# Design review: a nanobody against an Alcaligenaceae copper-binding protein

Target, copper-binding protein from Alcaligenaceae: MKHSGVKKWAARGAALILATAAAVAAAAPSKPVEGEVRRIDVAAGTITLKHGPIPELELPAITLVYQVRDAGLVADVKPGDKVRFSADRIDGQYTLISITR

Starting nanobody, numbered sequentially rather than by an antibody scheme: EVQLQASGGGLVQPGGSLRLSCAASGIIFSRYYMSWYRQAPGKQREVVATISTSGDTKYQDSVEGRFTISRDMAKNTVYLQMNSLKPEDTAVYFCNALNAVNPSESYWGQGTQVTVSS

Predicted starting complex, target first:
Amino acid sequence: MKHSGVKKWAARGAALILATAAAVAAAAPSKPVEGEVRRIDVAAGTITLKHGPIPELELPAITLVYQVRDAGLVADVKPGDKVRFSADRIDGQYTLISITR
Amino acid sequence: EVQLQASGGGLVQPGGSLRLSCAASGIIFSRYYMSWYRQAPGKQREVVATISTSGDTKYQDSVEGRFTISRDMAKNTVYLQMNSLKPEDTAVYFCNALNAVNPSESYWGQGTQVTVSS
């Protein structure tokens, strides 16, 4: 019977739950680094930061565009601000994790 | 498709010189920061020299004054002139292209071995 319809959903569901939880926990931000805010583009959800090398992310000294996935992080910063920030590569994209003046 | 091909490594004595080349295809140089990195055995890969989209250069402190990054836009090639080489410069050297406008695009070449040994 049914095992074309035997409901083994429980075993399958459990494996999926474990796999998804592990994938989400993999993100690890860099240590805070000093930088200067060059531009904030709210419509694009990005911030442009000038900074020195970040070895953990294999980044050179550069002015680089970071994704901002939490708009609240940049609510109180503006172009010209000297900041300390951390970032990570999430889904292949350089992403702002934290920022303070 | 972006391809970076690094060459010019070899064995030299302390105080010697080498010139590395990185031929690039599939990119528009004006959109990319070009960098040389190096990785010694058991160590993290570290940036050595960078040339920005506008041609401005930056160097790791330990190589400044000895290494020079340059590019030839007509040949789509980036160079690293390495002078006054020291045993501590021994590493595999990699070139990298990083999109200055879209940070999700970073490309690596195959490494070329530099060995400085008496």
């Amino acid at each position: 019977m049914k095992h074309s319809g035997v409901k083994k959903w429980a075993a399958r569901g459990a494996a999926l739950i474990l796999a998804t939880a592990a994938a989400v926990a993999a993100a690890a931000p860099s240590k805070p680094v000093e930088g200067e805010v060059r531009r904030i583009d709210v419509a694009a959800g990005t911030i442009t930061l000038k900074h020195g090398p970040i070895p953990e992310l294999e980044l050179p000294a550069i002015t680089l565009v970071y994704q901002v996935r939490d708009a609240g992080l940049v609510a109180d910063v503006k172009p010209g601000d000297k900041v300390r920030f951390s970032a990570d590569r999430i889904d292949g994209q350089y992403t702002l994790i934290s920022i303070t003046r | 498709e972006v391809q970076l091909q690094a060459s010019g490594g070899g064995l030299v004595q302390p105080g010697g010189s080498l010139r590395l080349s990185c031929a690039a295809s599939g990119i528009i140089f004006s959109r990319y920061y070009m960098s040389w990195y190096r990785q010694a055995p058991g160590k993290q890969r570290e940036v050595v020299a960078t040339i920005s989209t506008s041609g401005d250069t930056k160097y790791q402190d330990s190589v400044e004054g000895r290494f020079t990054i340059s590019r030839d836009m007509a040949k789509n090639t980036v160079y690293l002139q390495m002078n006054s080489l020291k045993p501590e410069d021994t590493a595999v050297y990699f070139c990298n292209a990083l999109n200055a406008v879209n940070p999700s695009e970073s490309y690596w070449g195959q490494g070329t071995q530099v060995t400085v040994s008496s």

All structures and binding outcomes here are computed predictions, with no experiments behind them.

## CDR1 and CDR3 along the target's Ile62–Val65 strand

Introduced into the starting binder, Tyr33Val was a neutral change for predicted binding. In CDR1, valine rested against target Ile62 as tyrosine had, suggesting that this contact did not need an aromatic ring. Elsewhere, binder Ala100 gained a backbone-to-backbone hydrogen bond with target Val65, while binder Trp108 lost contact with target Glu58. The starting design remained the incumbent.

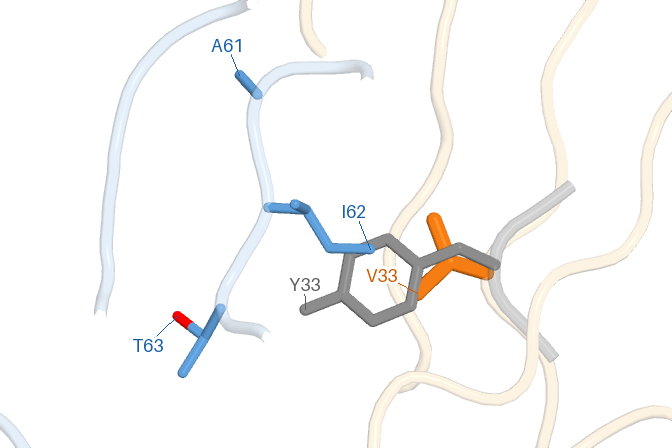
Tyr33Val, with the old side chain in gray, the new one in orange, and target Ala61, Ile62 and Thr63 in blue. Here and below, any dashes link polar atoms that lie close in one sampled model; a bond that most other predictions lack is treated as absent in the text.

As for Arg31Phe + Leu98Ala, the binder was predicted to end up binding far worse. Arg31 in CDR1 had made no consistent contact, whereas Leu98 in CDR3 had packed against target Ile62 and Leu64. The mutant could not be placed reliably on the target. Shortening the leucine plausibly removed important hydrophobic packing, although the substitutions were not tested separately.

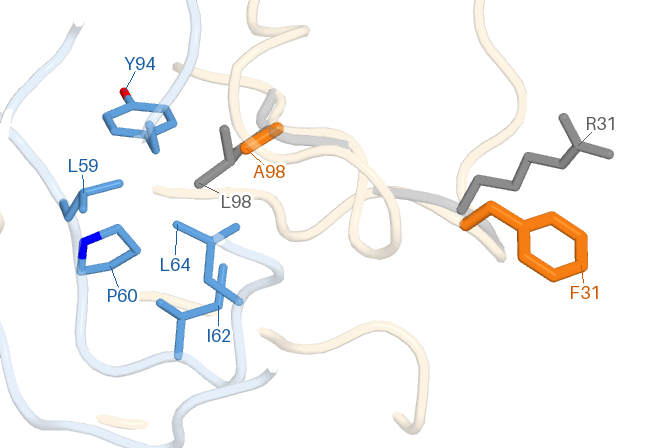
Arg31Phe + Leu98Ala overlaid on the incumbent's pose, with target Leu59, Pro60, Ile62, Leu64 and Tyr94.

Tyr33His appeared to impair predicted binding severely. Tyrosine had lain against target Ile62, but with histidine no dependable binding mode emerged. Since valine had been tolerated, the polarity of histidine beside a hydrophobic side chain was a likelier cause than its smaller size.

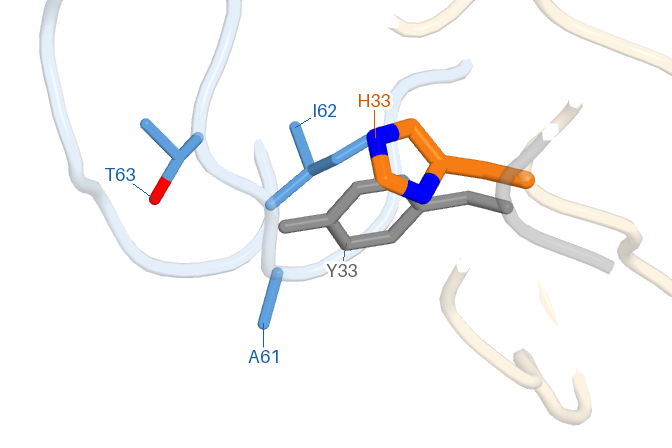
Tyr33His with target Ala61, Ile62 and Thr63.

Introduced together in CDR3, Ala100Phe + Pro103Val were a setback for predicted binding. Ala100 had only grazed target Thr63 and Val65, and Pro103 had packed against Val65. The mutant's position on the target was uncertain. Phenylalanine may have crowded the strand, or valine may have reshaped the loop.

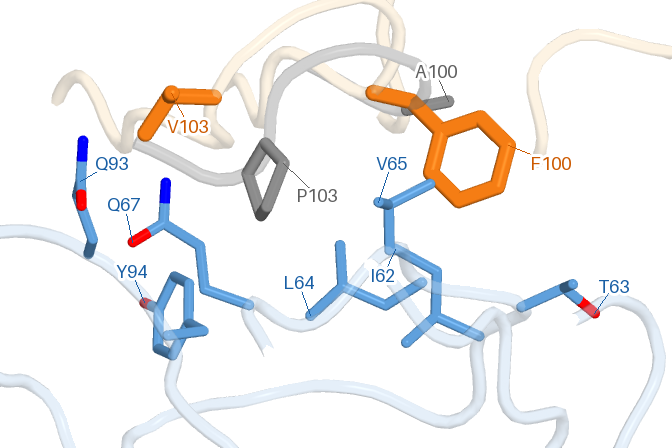
Ala100Phe + Pro103Val overlaid on the incumbent's pose, with target residues including Thr63, Leu64, Val65 and Tyr94.

With Pro103Ala, the binder was expected to bind about as well as before. Alanine gave up proline's contact with target Val65, but neighboring binder Ser104 gained a hydrogen bond to that residue's backbone, which may have compensated. The substitution was not carried forward.

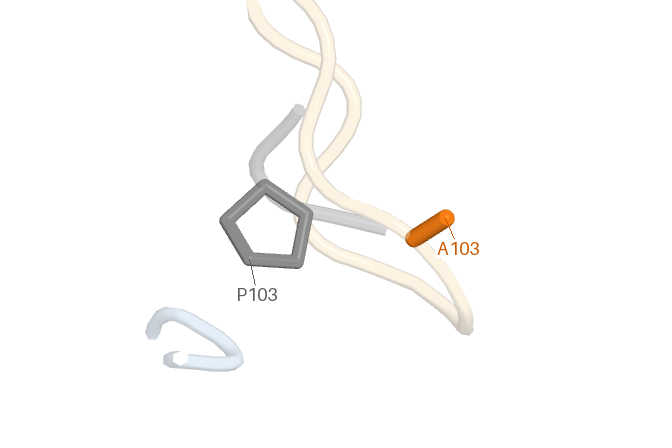
Pro103Ala, with the incumbent overlaid on the mutant's pose and no target residue near enough to draw.

Tyr33Leu + Pro103Ser appeared to weaken modelled binding greatly. The original residues had touched target Ile62 and Val65, respectively, and the mutant had no well-defined placement. Each position had already tolerated a smaller residue, so the contacts did not explain the size of this loss.

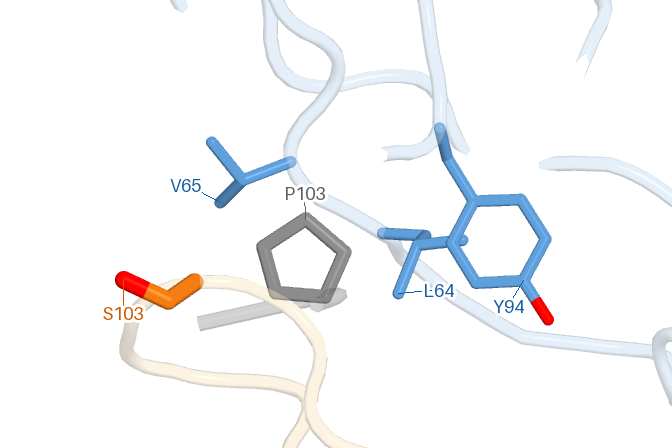
Pro103Ser from the double mutant, overlaid on the incumbent's pose, with target Leu64, Val65 and Tyr94.

In CDR3, Leu98Val + Ser104Glu was a major setback for predicted binding. Leu98 had reached target Ile62 and Leu64, while Ser104 had just brushed target Gly92 and Gln93. No reliable complex was obtained. Valine's shorter reach would fit the earlier result with alanine at position 98, but the new negative charge could also have been responsible.

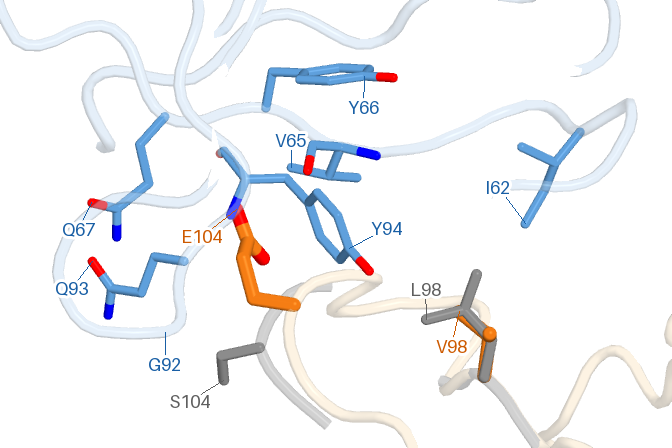
Leu98Val + Ser104Glu overlaid on the incumbent's pose, with target residues including Ile62, Val65, Gly92 and Gln93.

As for Pro103Met + Ser104Leu, predicted binding ended up far worse. Larger hydrophobic residues replaced the proline against target Val65 and the serine near target Gly92 and Gln93, and the binding mode became uncertain. This part of the loop may have lacked room for the combined bulk.

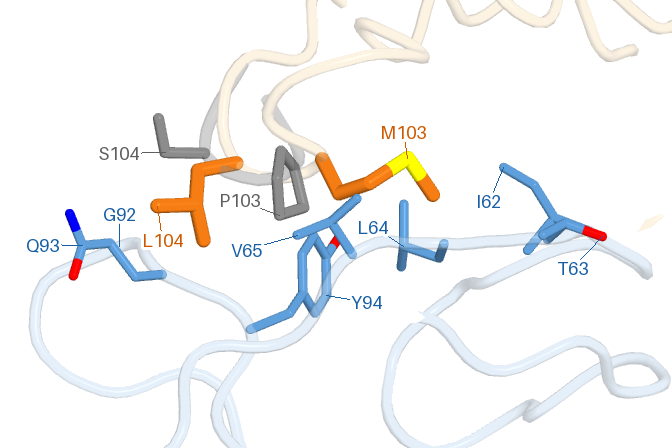
Pro103Met + Ser104Leu overlaid on the incumbent's pose, with target residues including Val65, Gly92, Gln93 and Tyr94.

Tyr33Glu appeared to impair computed binding sharply. It put a carboxylate where tyrosine had met target Ile62, and left no trustworthy pose. The cost of burying a charge against a nonpolar surface was a reasonable explanation. The starting design was still the incumbent.

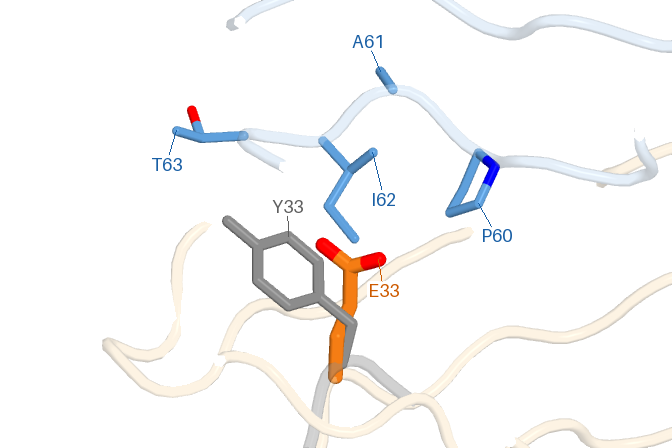
Tyr33Glu overlaid on the incumbent's pose, with target Pro60, Ala61, Ile62 and Thr63.

## Around target Leu59, Ala61 and Ile62

Introduced into the incumbent, Lys58Tyr + Leu98Met was an improvement for predicted binding. In CDR2, Lys58 had scarcely reached target Ala61, whereas tyrosine packed against both Ala61 and Pro53, nonpolar residues suited to an aromatic ring. In CDR3, methionine kept the contact with target Ile62 and exchanged Leu64 for Leu59. Binder Tyr33 also gained a hydrogen bond to the backbone of target Thr63, and binder Trp108 lost its contact with target Glu58. Neither substitution could be credited alone, and both passed into the new incumbent.

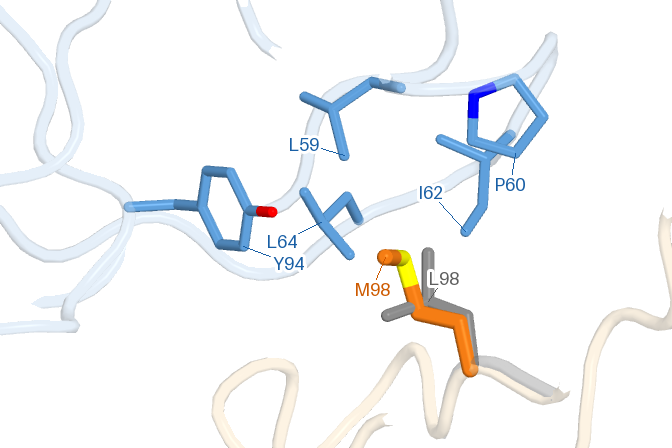
Leu98Met, with the previous binder overlaid on the double mutant's pose, and target Leu59, Pro60, Ile62, Leu64 and Tyr94.

With Tyr33Asp, the binder was predicted to bind far worse. Tyrosine had provided both packing against target Ile62 and the hydrogen bond to target Thr63, and the mutant could not be positioned with confidence. Like histidine and glutamate, aspartate was probably too polar for this site.

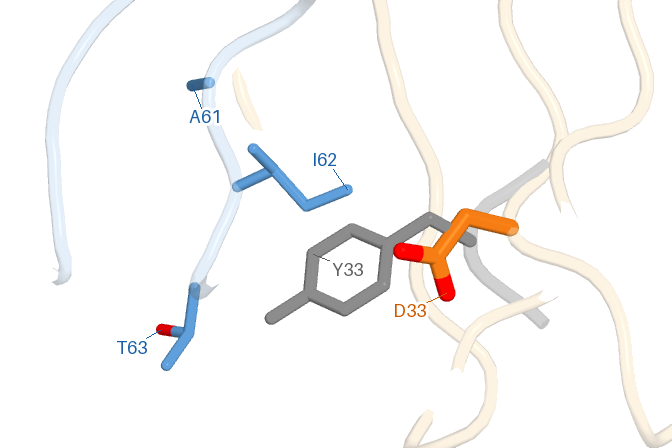
Tyr33Asp with target Ala61, Ile62 and Thr63.

## The surface from target Pro60 to Tyr94

Ser106Asn appeared to improve predicted binding greatly. Serine at this CDR3 position had made no lasting contact, while asparagine lightly touched target Tyr94. Binder Met98 also gained packing against target Leu64 and Tyr94. The direct contact seemed too slight to explain so large a gain, so asparagine may have helped seat the loop as a whole. This mutant became the incumbent.

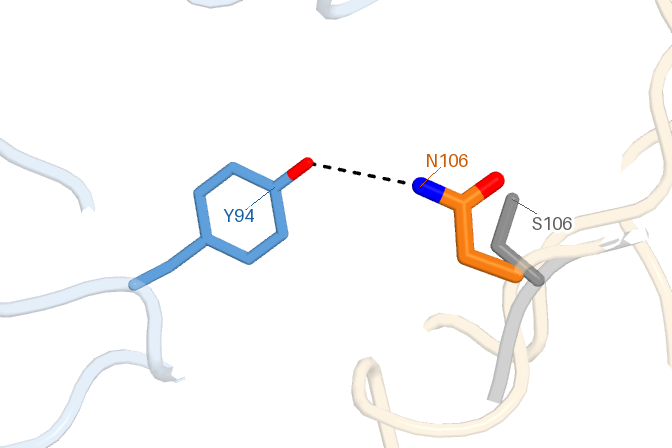
Ser106Asn with target Tyr94.

Introduced into CDR1, Ser35Arg was a large setback for modelled binding. Serine had only skimmed target Pro60, and the mutant yielded no credible placement. A long, charged side chain probably could not fit where the target's loop approached the binder.

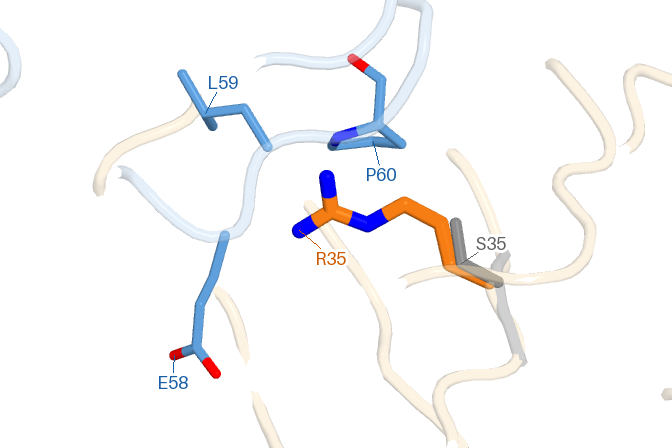
Ser35Arg overlaid on the incumbent's pose, with target Glu58, Leu59 and Pro60.

As for Tyr58Ile + Pro103Phe, the binder ended up with far worse predicted binding. In the incumbent, Tyr58 lay against target Pro53 and Ala61, and Pro103 now sat against target Leu64 and Tyr94. The mutant's pose was too uncertain to assign contacts. Loss of the ring in CDR2, crowding in CDR3, or both could have contributed.

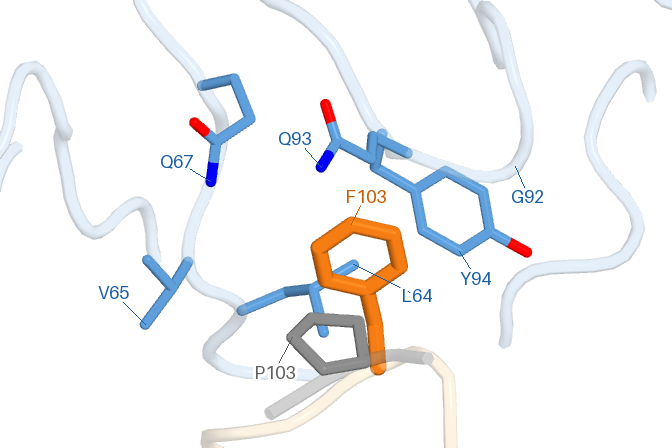
Pro103Phe from the double mutant, with target residues including Leu64, Val65 and Tyr94.

Asn99Asp + Asn106Asp appeared to impair predicted binding. CDR3 position 99 made no consistent contact before or after, and position 106 lost its light touch on target Tyr94. Binder Val47 and Tyr58 both lost packing against target Pro53, as did binder Met98 against target Leu64. A new hydrogen bond from binder Ser104 to the backbone of target Gly92 evidently did not make up the difference. Either added charge may have shifted how the binder sat.

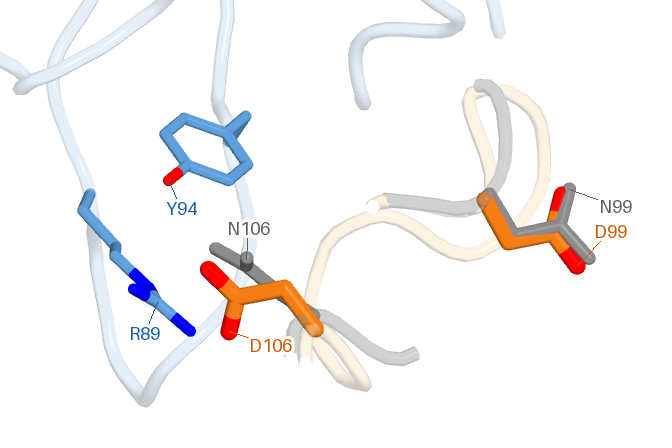
Asn99Asp + Asn106Asp with target Arg89 and Tyr94.

Introduced into the incumbent, the reversion Met98Leu was an improvement for predicted binding. Methionine had touched target Leu59, Ile62, Leu64 and Tyr94, whereas leucine kept only Ile62 and Leu64. Binder Tyr58 also lost contact with target Pro53. The contacts therefore did not explain the gain, although the less flexible leucine may have fitted more snugly. The result hinted that Lys58Tyr had driven the earlier paired gain, but Asn106 had since changed the background. Leu98 was kept in the new incumbent.

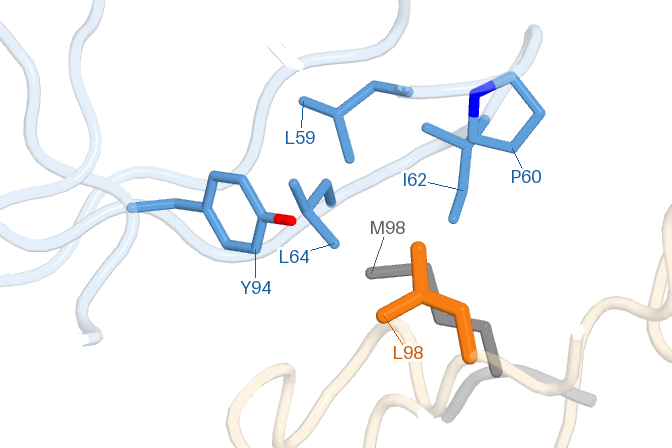
Met98Leu with target Leu59, Pro60, Ile62, Leu64 and Tyr94.

With Pro103Trp + Asn106Tyr, the binder was expected to bind far worse. In the incumbent, Pro103 packed against target Leu64 and Tyr94, and Asn106 now formed a hydrogen bond to Tyr94. The mutant had no reliable binding mode. The large aromatic side chains may have overfilled this region or disrupted the hydrogen bond, and their effects could not be separated.

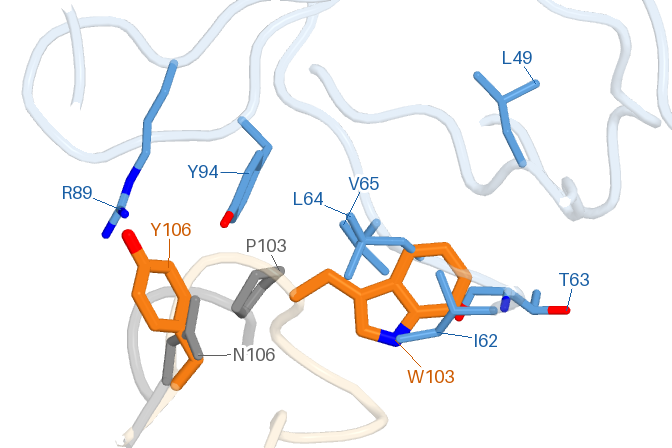
Pro103Trp + Asn106Tyr overlaid on the incumbent's pose, with target residues including Leu64, Val65, Arg89 and Tyr94.

## The interface as a whole

The best design differed from the start by Lys58Tyr + Ser106Asn. It was predicted to bind far better, with a confidently modelled interface.

Final sequence: EVQLQASGGGLVQPGGSLRLSCAASGIIFSRYYMSWYRQAPGKQREVVATISTSGDTYYQDSVEGRFTISRDMAKNTVYLQMNSLKPEDTAVYFCNALNAVNPSENYWGQGTQVTVSS

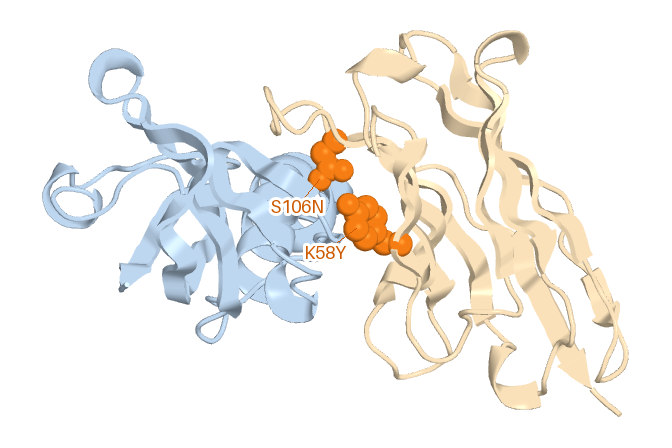
The final complex, with the target in pale blue, the binder in pale orange, and the Lys58Tyr and Ser106Asn side chains as orange spheres.

The predictions favored hydrophobic packing on target Ile62 and Leu64. Binder Leu98 touched both and outperformed methionine, while shorter residues there appeared only in double mutants that fared far worse. At binder position 33, tyrosine or valine suited target Ile62, although leucine fared poorly in a pair. Binder Ala100 packed against target Ile62 and Leu64 and made a backbone hydrogen bond with Val65. Around this core, the favored binder residues were an aromatic Tyr58 against target Ala61, a compact Pro103 against target Leu64 and Tyr94, and a neutral Asn106 hydrogen-bonded to Tyr94.

The framework and CDR2 held the target's Pro53–Pro60 segment. Binder Arg45 formed a salt bridge with target Glu58, and binder Tyr37 and Gln44 hydrogen-bonded to the backbones of target Glu58 and Pro55, respectively. Binder Val47 packed against target Pro53 and Pro60, and binder Thr50 against Pro60. These positions were never varied, so their importance was inferred from contacts alone.

The predictions disfavored histidine or acidic residues at binder position 33 and arginine at position 35. On the less specific evidence of double mutants, they also argued against added bulk at binder positions 100, 103, 104 and 106, and against new negative charges in CDR3.